Mutations in a minibinder directed at a Tc1-like transposase domain

The target is the Tc1-like transposase DDE domain-containing protein of Oopsacas minuta, possibly a single domain of it: MEWCKRMRGQNWSKVFFTDECSIWINSGKIHVWTKKGQPINLPTFKHPSKLHIWGGISVMGKTNLKVFTENFNQERYKTVLNECLIQEANALYGNQWVLQEDNSPIHTGNAAKAWKQEFVPHQIDWPSNSPDLNPIENLWAVLKKRFTSSNELKEAILEIWNTFDPEFLKPFCLSMDKRIRLCIKGGGKKINY

The starting design is a 63-residue minibinder: MSEFLRKFREKYSEYLDDPKKFVEKFKEYVKEHNKPEYDEVDANTLILEHRIDKVLEKRGLSQ

Here is the predicted structure of the unmutated complex.
Amino acid sequence: MEWCKRMRGQNWSKVFFTDECSIWINSGKIHVWTKKGQPINLPTFKHPSKLHIWGGISVMGKTNLKVFTENFNQERYKTVLNECLIQEANALYGNQWVLQEDNSPIHTGNAAKAWKQEFVPHQIDWPSNSPDLNPIENLWAVLKKRFTSSNELKEAILEIWNTFDPEFLKPFCLSMDKRIRLCIKGGGKKINY
Amino acid sequence: MSEFLRKFREKYSEYLDDPKKFVEKFKEYVKEHNKPEYDEVDANTLILEHRIDKVLEKRGLSQ
Repeated sequence: MEWCKRMRGQNWSKVFFTDECSIWINSGKIHVWTKKGQPINLPTFKHPSKLHIWGGISVMGKTNLKVFTENFNQERYKTVLNECLIQEANALYGNQWVLQEDNSPIHTGNAAKAWKQEFVPHQIDWPSNSPDLNPIENLWAVLKKRFTSSNELKEAILEIWNTFDPEFLKPFCLSMDKRIRLCIKGGGKKINY
Repeated sequence: MSEFLRKFREKYSEYLDDPKKFVEKFKEYVKEHNKPEYDEVDANTLILEHRIDKVLEKRGLSQ
């Protein structure tokens, strides 16, 4: 609530909205043998594989997309920012861009924080537990809904990501004014947007 | 997907490959039906679903 009140009138046009997304890619398609000789449909003990992605969007363009299968940690996050964000953001905005990220311990750890202080020109504080305010979640929701296979999924996601032009991205990024109004109207409760 | 969005997508599917026109038709449709809760984010979500369908079909991964 207080954050949303402070952010009325904020200029969102140079903000990179970033997030991680995990997609379950192996649902355990082993058939269950309910009768002698019939396949049994059981989740495998190797567990469904997760495909993790990290990306960011802004009015003028997007980051590179990082696709990986291991869990994130502070050092990997720093590497991802360096490989996927810094060059793209600097090319689009010079030193004027603003990083948005959630408050995950991976993002706020001392090593990542020190590196960001040197290489990231500006950051915006994000409220705790507020994915509903992050416009990239709209894109993640559609991707999570549509994908089922790990080998083809990575290449398909990359191809889709490469279709994101500024005119397509702009309404998501500029929806922040409406998200903030809805948050204030609802007394700080999670918004449905 | 809401019934409102499903009906729009069906009626105006010929514009899904022309994003500017699709969004223009969407704004007219929203005004015509007095549904101001819907906006360009909804239109571009439908466009994204279409882009995903095309990529999956091209790669033989259609649902």

The site is largely helical. Its hydrophobic surface includes Leu139, Val142, Leu143, Phe147, Ile160, Phe164, Phe168, Pro171, Phe172 and Tyr193, among charged residues such as Arg146, Glu159, Asp165, Glu167 and Lys178. The binder lays its third helix along this surface. Throughout, residues numbered up to 63 are the binder's, and higher numbers are the target's.

All structures and changes in binding described here are predictions rather than measurements. Each trial is compared with the parent sequence, the best design up to that point, whose mutations it inherits.

Trial 1. R59E reverses the charge of a helix 3 arginine that lies against Glu155 and Ala156 and forms a salt bridge with Glu159. The mutation is predicted to be neutral, and the parent sequence stays. The glutamate sits near the like charge of Glu159, and Arg51 loses its hold on Asp165 and Phe168, suggesting that these contacts contribute little.

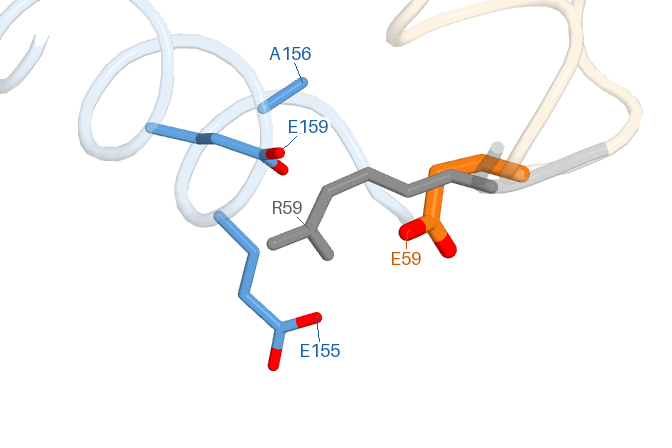
R59E (old side chain gray, new orange) beside the target's Glu155, Ala156 and Glu159 (blue). These views use one predicted model apiece and draw its polar contacts as dashes; some don't hold up in repeat predictions, and the text doesn't count them.

Trial 2. E40P, N44Q and I52E all lie in helix 3. Glu40 rests on Pro171; Asn44 contacts Phe168 and Phe172 and hydrogen-bonds to the Phe168 backbone; Ile52 sits among Val142, Leu143, Arg146, Phe147 and Ile160. Predicted binding is about unchanged, and none is kept. Pro40 only grazes Pro171, which Gln44 now reaches. Glu52 loses Phe147 but bonds to Arg146 and the Leu143 backbone, perhaps offsetting the cost of a charge in hydrophobic surroundings.

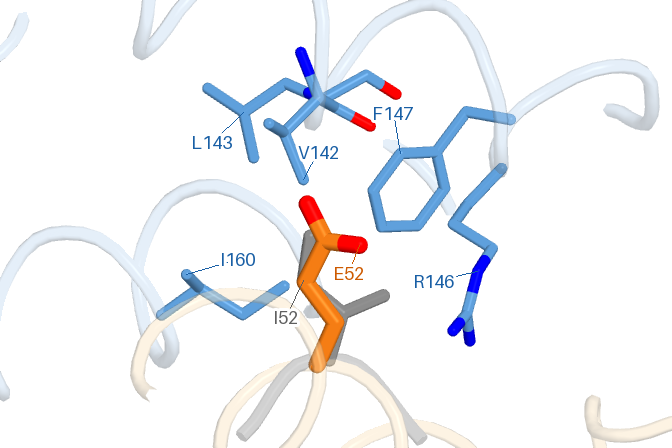
I52E with the target's Val142, Leu143, Arg146, Phe147 and Ile160.

Trial 3. V41N replaces a valine early in helix 3 that nestles against Phe172 and Tyr193. The mutation is predicted to be deleterious and is discarded. Asparagine keeps only Tyr193, and hydrogen bonds from Glu37 to Lys178 and from Asn44 to Phe168 disappear. A polar amide is probably a poor partner for these aromatic rings.

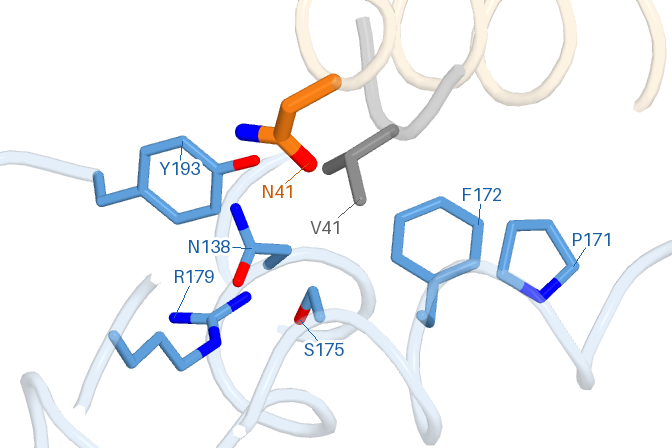
V41N and the target surface around Pro171, Phe172 and Tyr193.

Trial 4. D53Q removes the charge of a helix 3 aspartate paired with Arg146. By the model, the variant is about as likely to bind as the parent sequence, which is retained. Glutamine hydrogen-bonds to the same arginine, so the charge pairing appears dispensable.

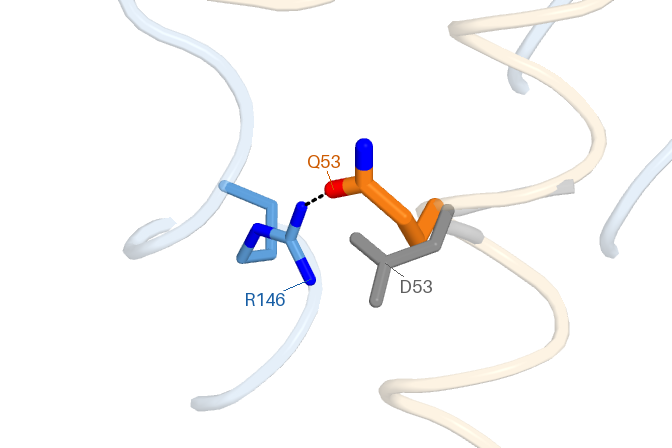
D53Q next to the target's Arg146.

Trial 5. E40L places leucine where Glu40 meets Pro171. The score hardly moves, and the mutation is not adopted. Leucine also rests on Pro171 but finds no further partner, which may be why its hydrophobicity brings no advantage.

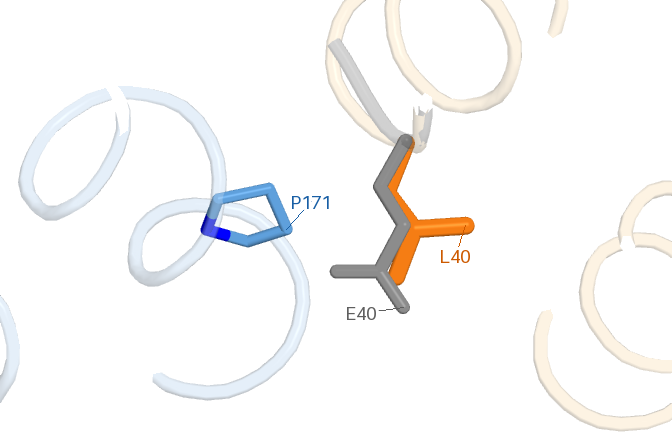
E40L next to the target's Pro171.

Trial 6. P19Q, N44K and R59K are introduced together. Pro19, in helix 2, has no lasting target contact; Asn44 lies on Phe168 and Phe172; Arg59 pairs with Glu159. The combination is predicted to improve binding and becomes the parent sequence. Gln19 hydrogen-bonds to Asp165 and lies against Glu167 and Phe168. Lys44 adds Pro171 and shifts its hydrogen bond from the backbone of Phe168 to that of Glu167, while Lys59 preserves the arginine's contacts. Broader coverage around Phe168 is a plausible cause, although no single mutation can be credited.

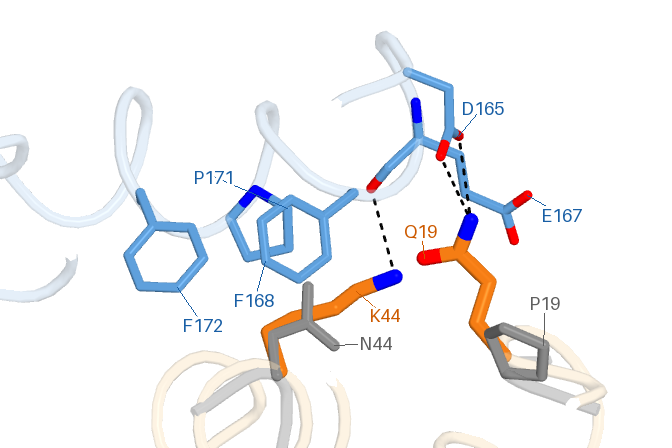
N44K and P19Q with the target's Asp165, Glu167, Phe168, Pro171 and Phe172.

Trial 7. T45V exchanges a hydroxyl for a methyl group at a helix 3 threonine that only brushes Val142 and Phe172. The predicted effect is neutral, so threonine remains. Valine sits more firmly on Phe172, but apparently adds too little contact to matter.

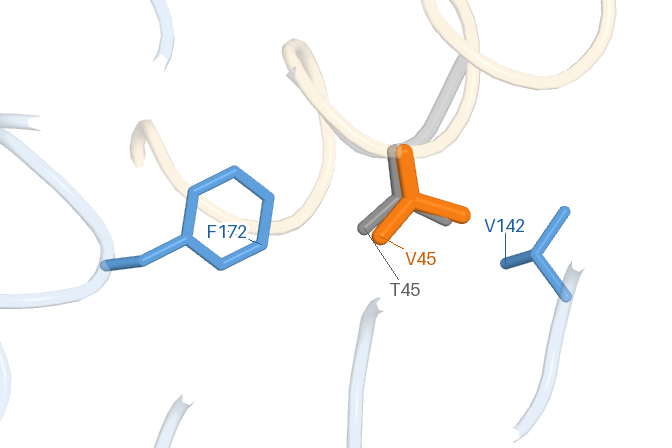
T45V with the target's Val142 and Phe172.

Trial 8. L56K alters a leucine late in helix 3 that lies against Phe147. This variant is superior by the score and becomes the parent sequence. Lysine keeps the Phe147 contact and hydrogen-bonds to the Arg146 backbone; elsewhere, Lys20 meets Glu167. Lysine probably suits this spot because its methylene groups can cover the ring while its amine reaches a carbonyl.

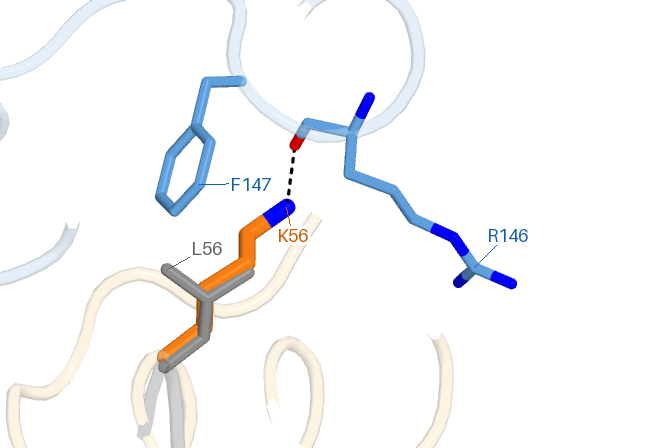
L56K with the target's Arg146 and Phe147.

Trial 9. K44Y replaces the lysine that spans Phe168, Pro171 and Phe172 and bonds to the Glu167 backbone. The mutation is predicted to be neutral and is set aside. Tyrosine contacts all of these residues without the hydrogen bond, while Ile47 leaves Phe168. Aromatic packing may make up for what is lost.

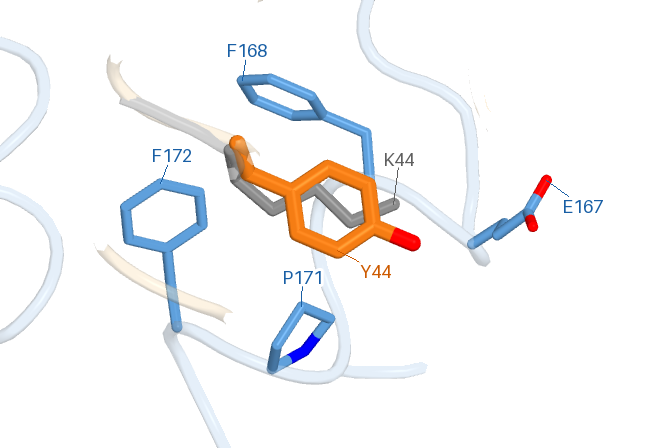
K44Y with the target's Glu167, Phe168, Pro171 and Phe172.

Trial 10. K20H shortens a helix 2 side chain that leans on Glu167. The model finds binding about equally likely, and Lys20 stays. Histidine scarcely reaches Glu167, suggesting that this contact is peripheral.

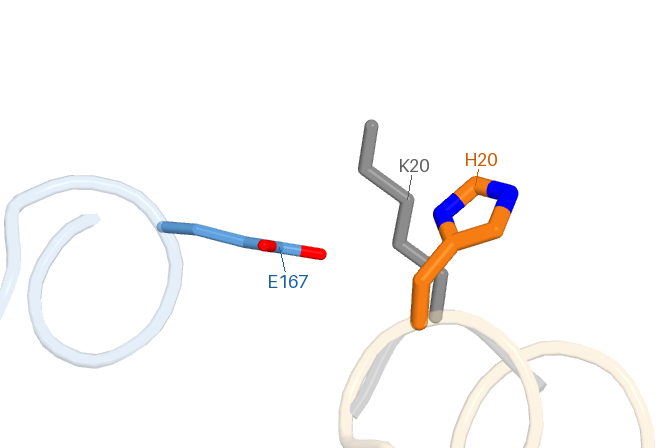
K20H near the target's Glu167.

Trial 11. R9K, K44R and V55I are conservative substitutions. Arg9, in helix 1, lies near the like charge of Arg146; Lys44 covers the patch around Phe168; Val55, in helix 3, touches Ala156, Glu159 and Ile160. Together they are predicted to impair binding, and all are dropped. Each new residue keeps its predecessor's contacts, but Gln19 and Arg51 both lose their bonds to Asp165. Larger side chains at 44 or 55 might displace the binder, though the cause cannot be isolated.

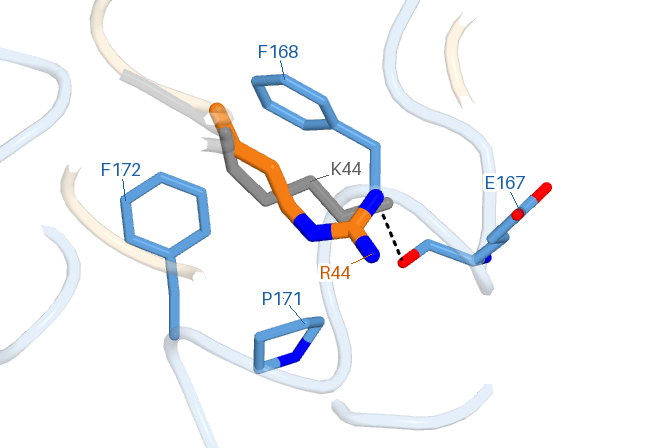
K44R with the target's Glu167, Phe168, Pro171 and Phe172.

Trial 12. I52M substitutes a flexible, unbranched side chain for the isoleucine now lying among Leu143, Arg146, Phe147 and Ile160. The variant is inferior by the score, so isoleucine is retained. Methionine keeps these partners and adds Val142. The Arg51–Asp165 salt bridge is lost, but it also vanishes in neutral trials, so the contacts do not explain the result.

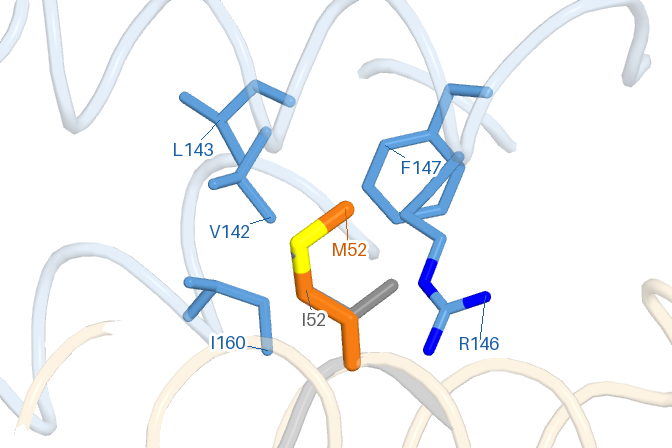
I52M with the target's Val142, Leu143, Arg146, Phe147 and Ile160.

Trial 13. D53L puts a nonpolar residue in place of the aspartate paired with Arg146. Little change in binding is predicted, and the parent sequence stands. Leucine makes no persistent target contact. Taken with D53Q, this implies that position 53 need not engage Arg146 at all.

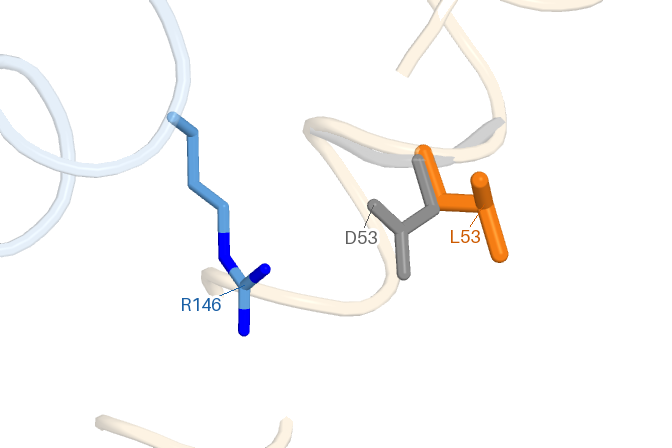
D53L near the target's Arg146.

Trial 14. K20E reverses the charge of the lysine resting on Glu167. The mutation is predicted to be neutral and is not carried forward. Like histidine, glutamate hardly touches Glu167, and it is probably too far away for repulsion to matter.

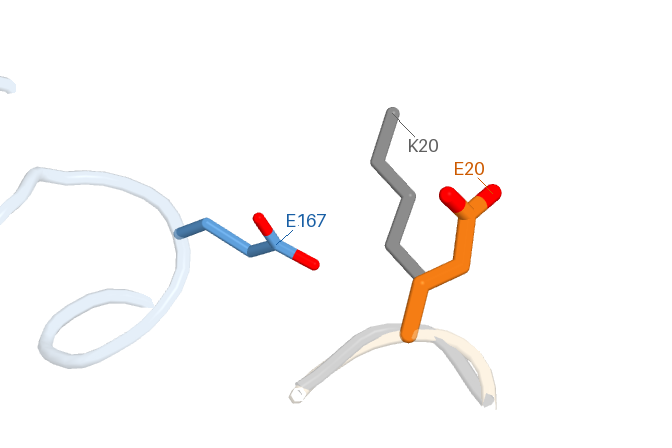
K20E near the target's Glu167.

Trial 15. Q19R, K59P and L61E are combined. Gln19 contacts Glu167 and hydrogen-bonds to Asp165 and the Phe168 backbone; Lys59 lies on Glu155 and Ala156 and pairs with Glu159; Leu61, in the terminal loop, touches Ser150. By the model, this variant is less likely to bind, and it is discarded. Arg19 forms salt bridges with Asp165 and Glu167 but leaves Phe168, Pro59 merely grazes Glu152, and Glu61 has no regular partner. Since R59E is tolerated, helix disruption by proline is a likelier cause than the lost Glu159 pairing, but any of the mutations could contribute.

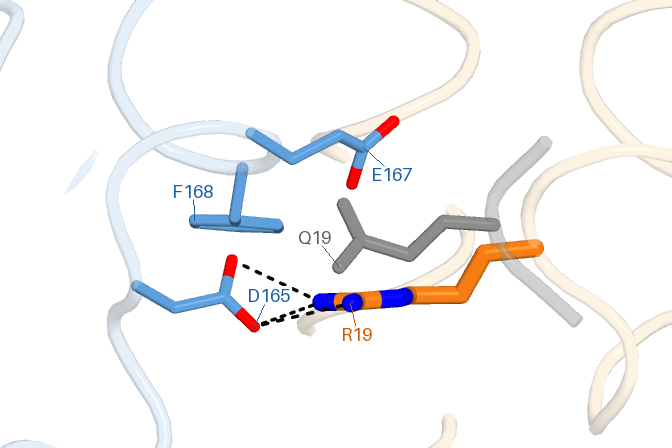
Q19R with the target's Asp165, Glu167 and Phe168.

Trial 16. K44I puts a branched hydrocarbon in place of the lysine that bonds to the Glu167 backbone and covers Phe168, Pro171 and Phe172. The score is comparable, and lysine remains. Isoleucine keeps the packing without the hydrogen bond. As with tyrosine, covering this patch seems to matter more than carrying a charge.

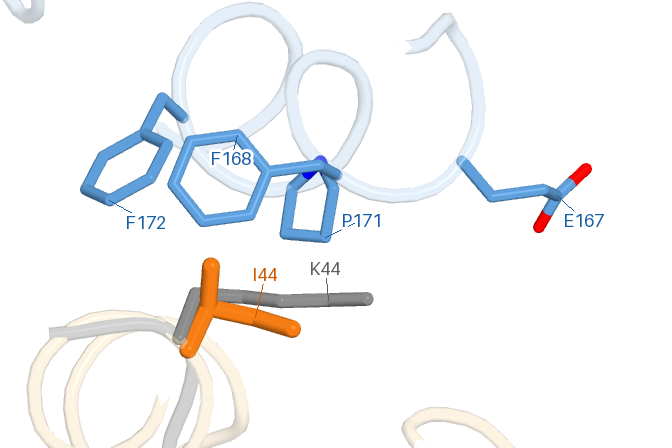
K44I with the target's Glu167, Phe168, Pro171 and Phe172.

Trial 17. S62P changes a serine in the terminal loop that has no stable target contact. The mutation is predicted to be beneficial and is adopted. Proline likewise has no lasting partner, although Glu49 now meets Val142 and pairs with Lys145, and Ile52 leaves Leu143. The effect is presumably indirect, perhaps through stiffening of the tail.

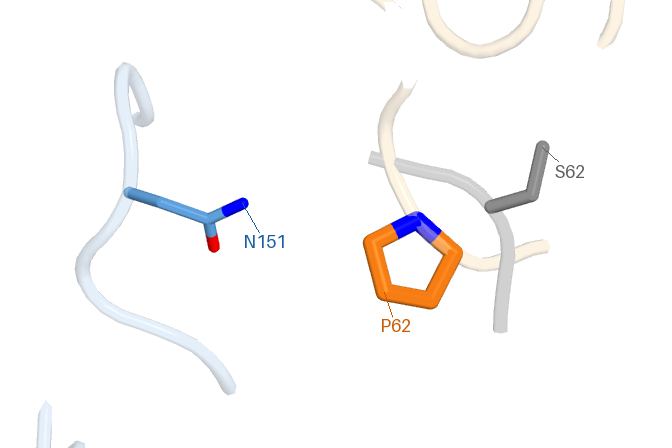
S62P near the target's Asn151.

The best design carries P19Q, N44K, L56K, R59K and S62P. It is far superior to the starting design by the score, and its interface is predicted with confidence: MSEFLRKFREKYSEYLDDQKKFVEKFKEYVKEHNKPEYDEVDAKTLILEHRIDKVKEKKGLPQ

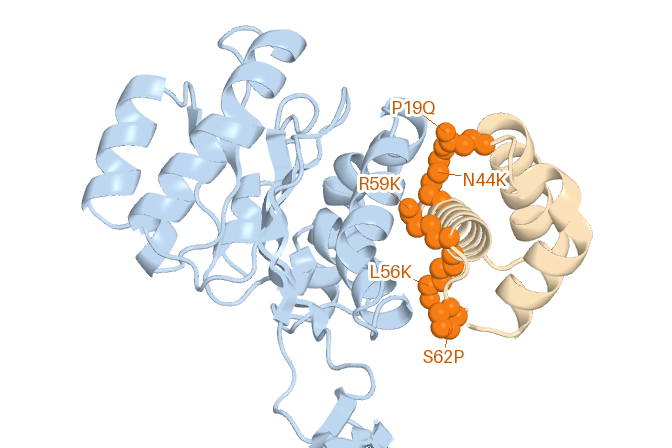
The final complex, with the target pale blue, the binder pale orange and the side chains that differ from the start as orange spheres.

The predictions favor a helix that covers the target's hydrophobic surface, with valine at 41 against Phe172 and Tyr193 and isoleucine at 52 against Phe147 and Ile160. Leu48 lies between them, on Leu139, Val142, Phe164 and Phe168. Its role is inferred from contacts alone, as are those of Asp39 with Lys178 and Arg51 with Thr163. Position 44 should cover Phe168, Pro171 and Phe172, which lysine, tyrosine and isoleucine do about equally well.

Around this core, the model prefers lysine at 56, combining packing with a backbone hydrogen bond, and proline at 62. Glutamine at 19 extends the interface to Asp165, though its benefit is seen only in combination. Positions 20, 40, 45 and 53 tolerate the substitutions tried, and salt bridges from 53 and 59 appear optional. The predictions argue against asparagine at 41 and methionine at 52 and, less certainly because they occur only alongside other mutations, against proline at 59, arginine at 44 and isoleucine at 55.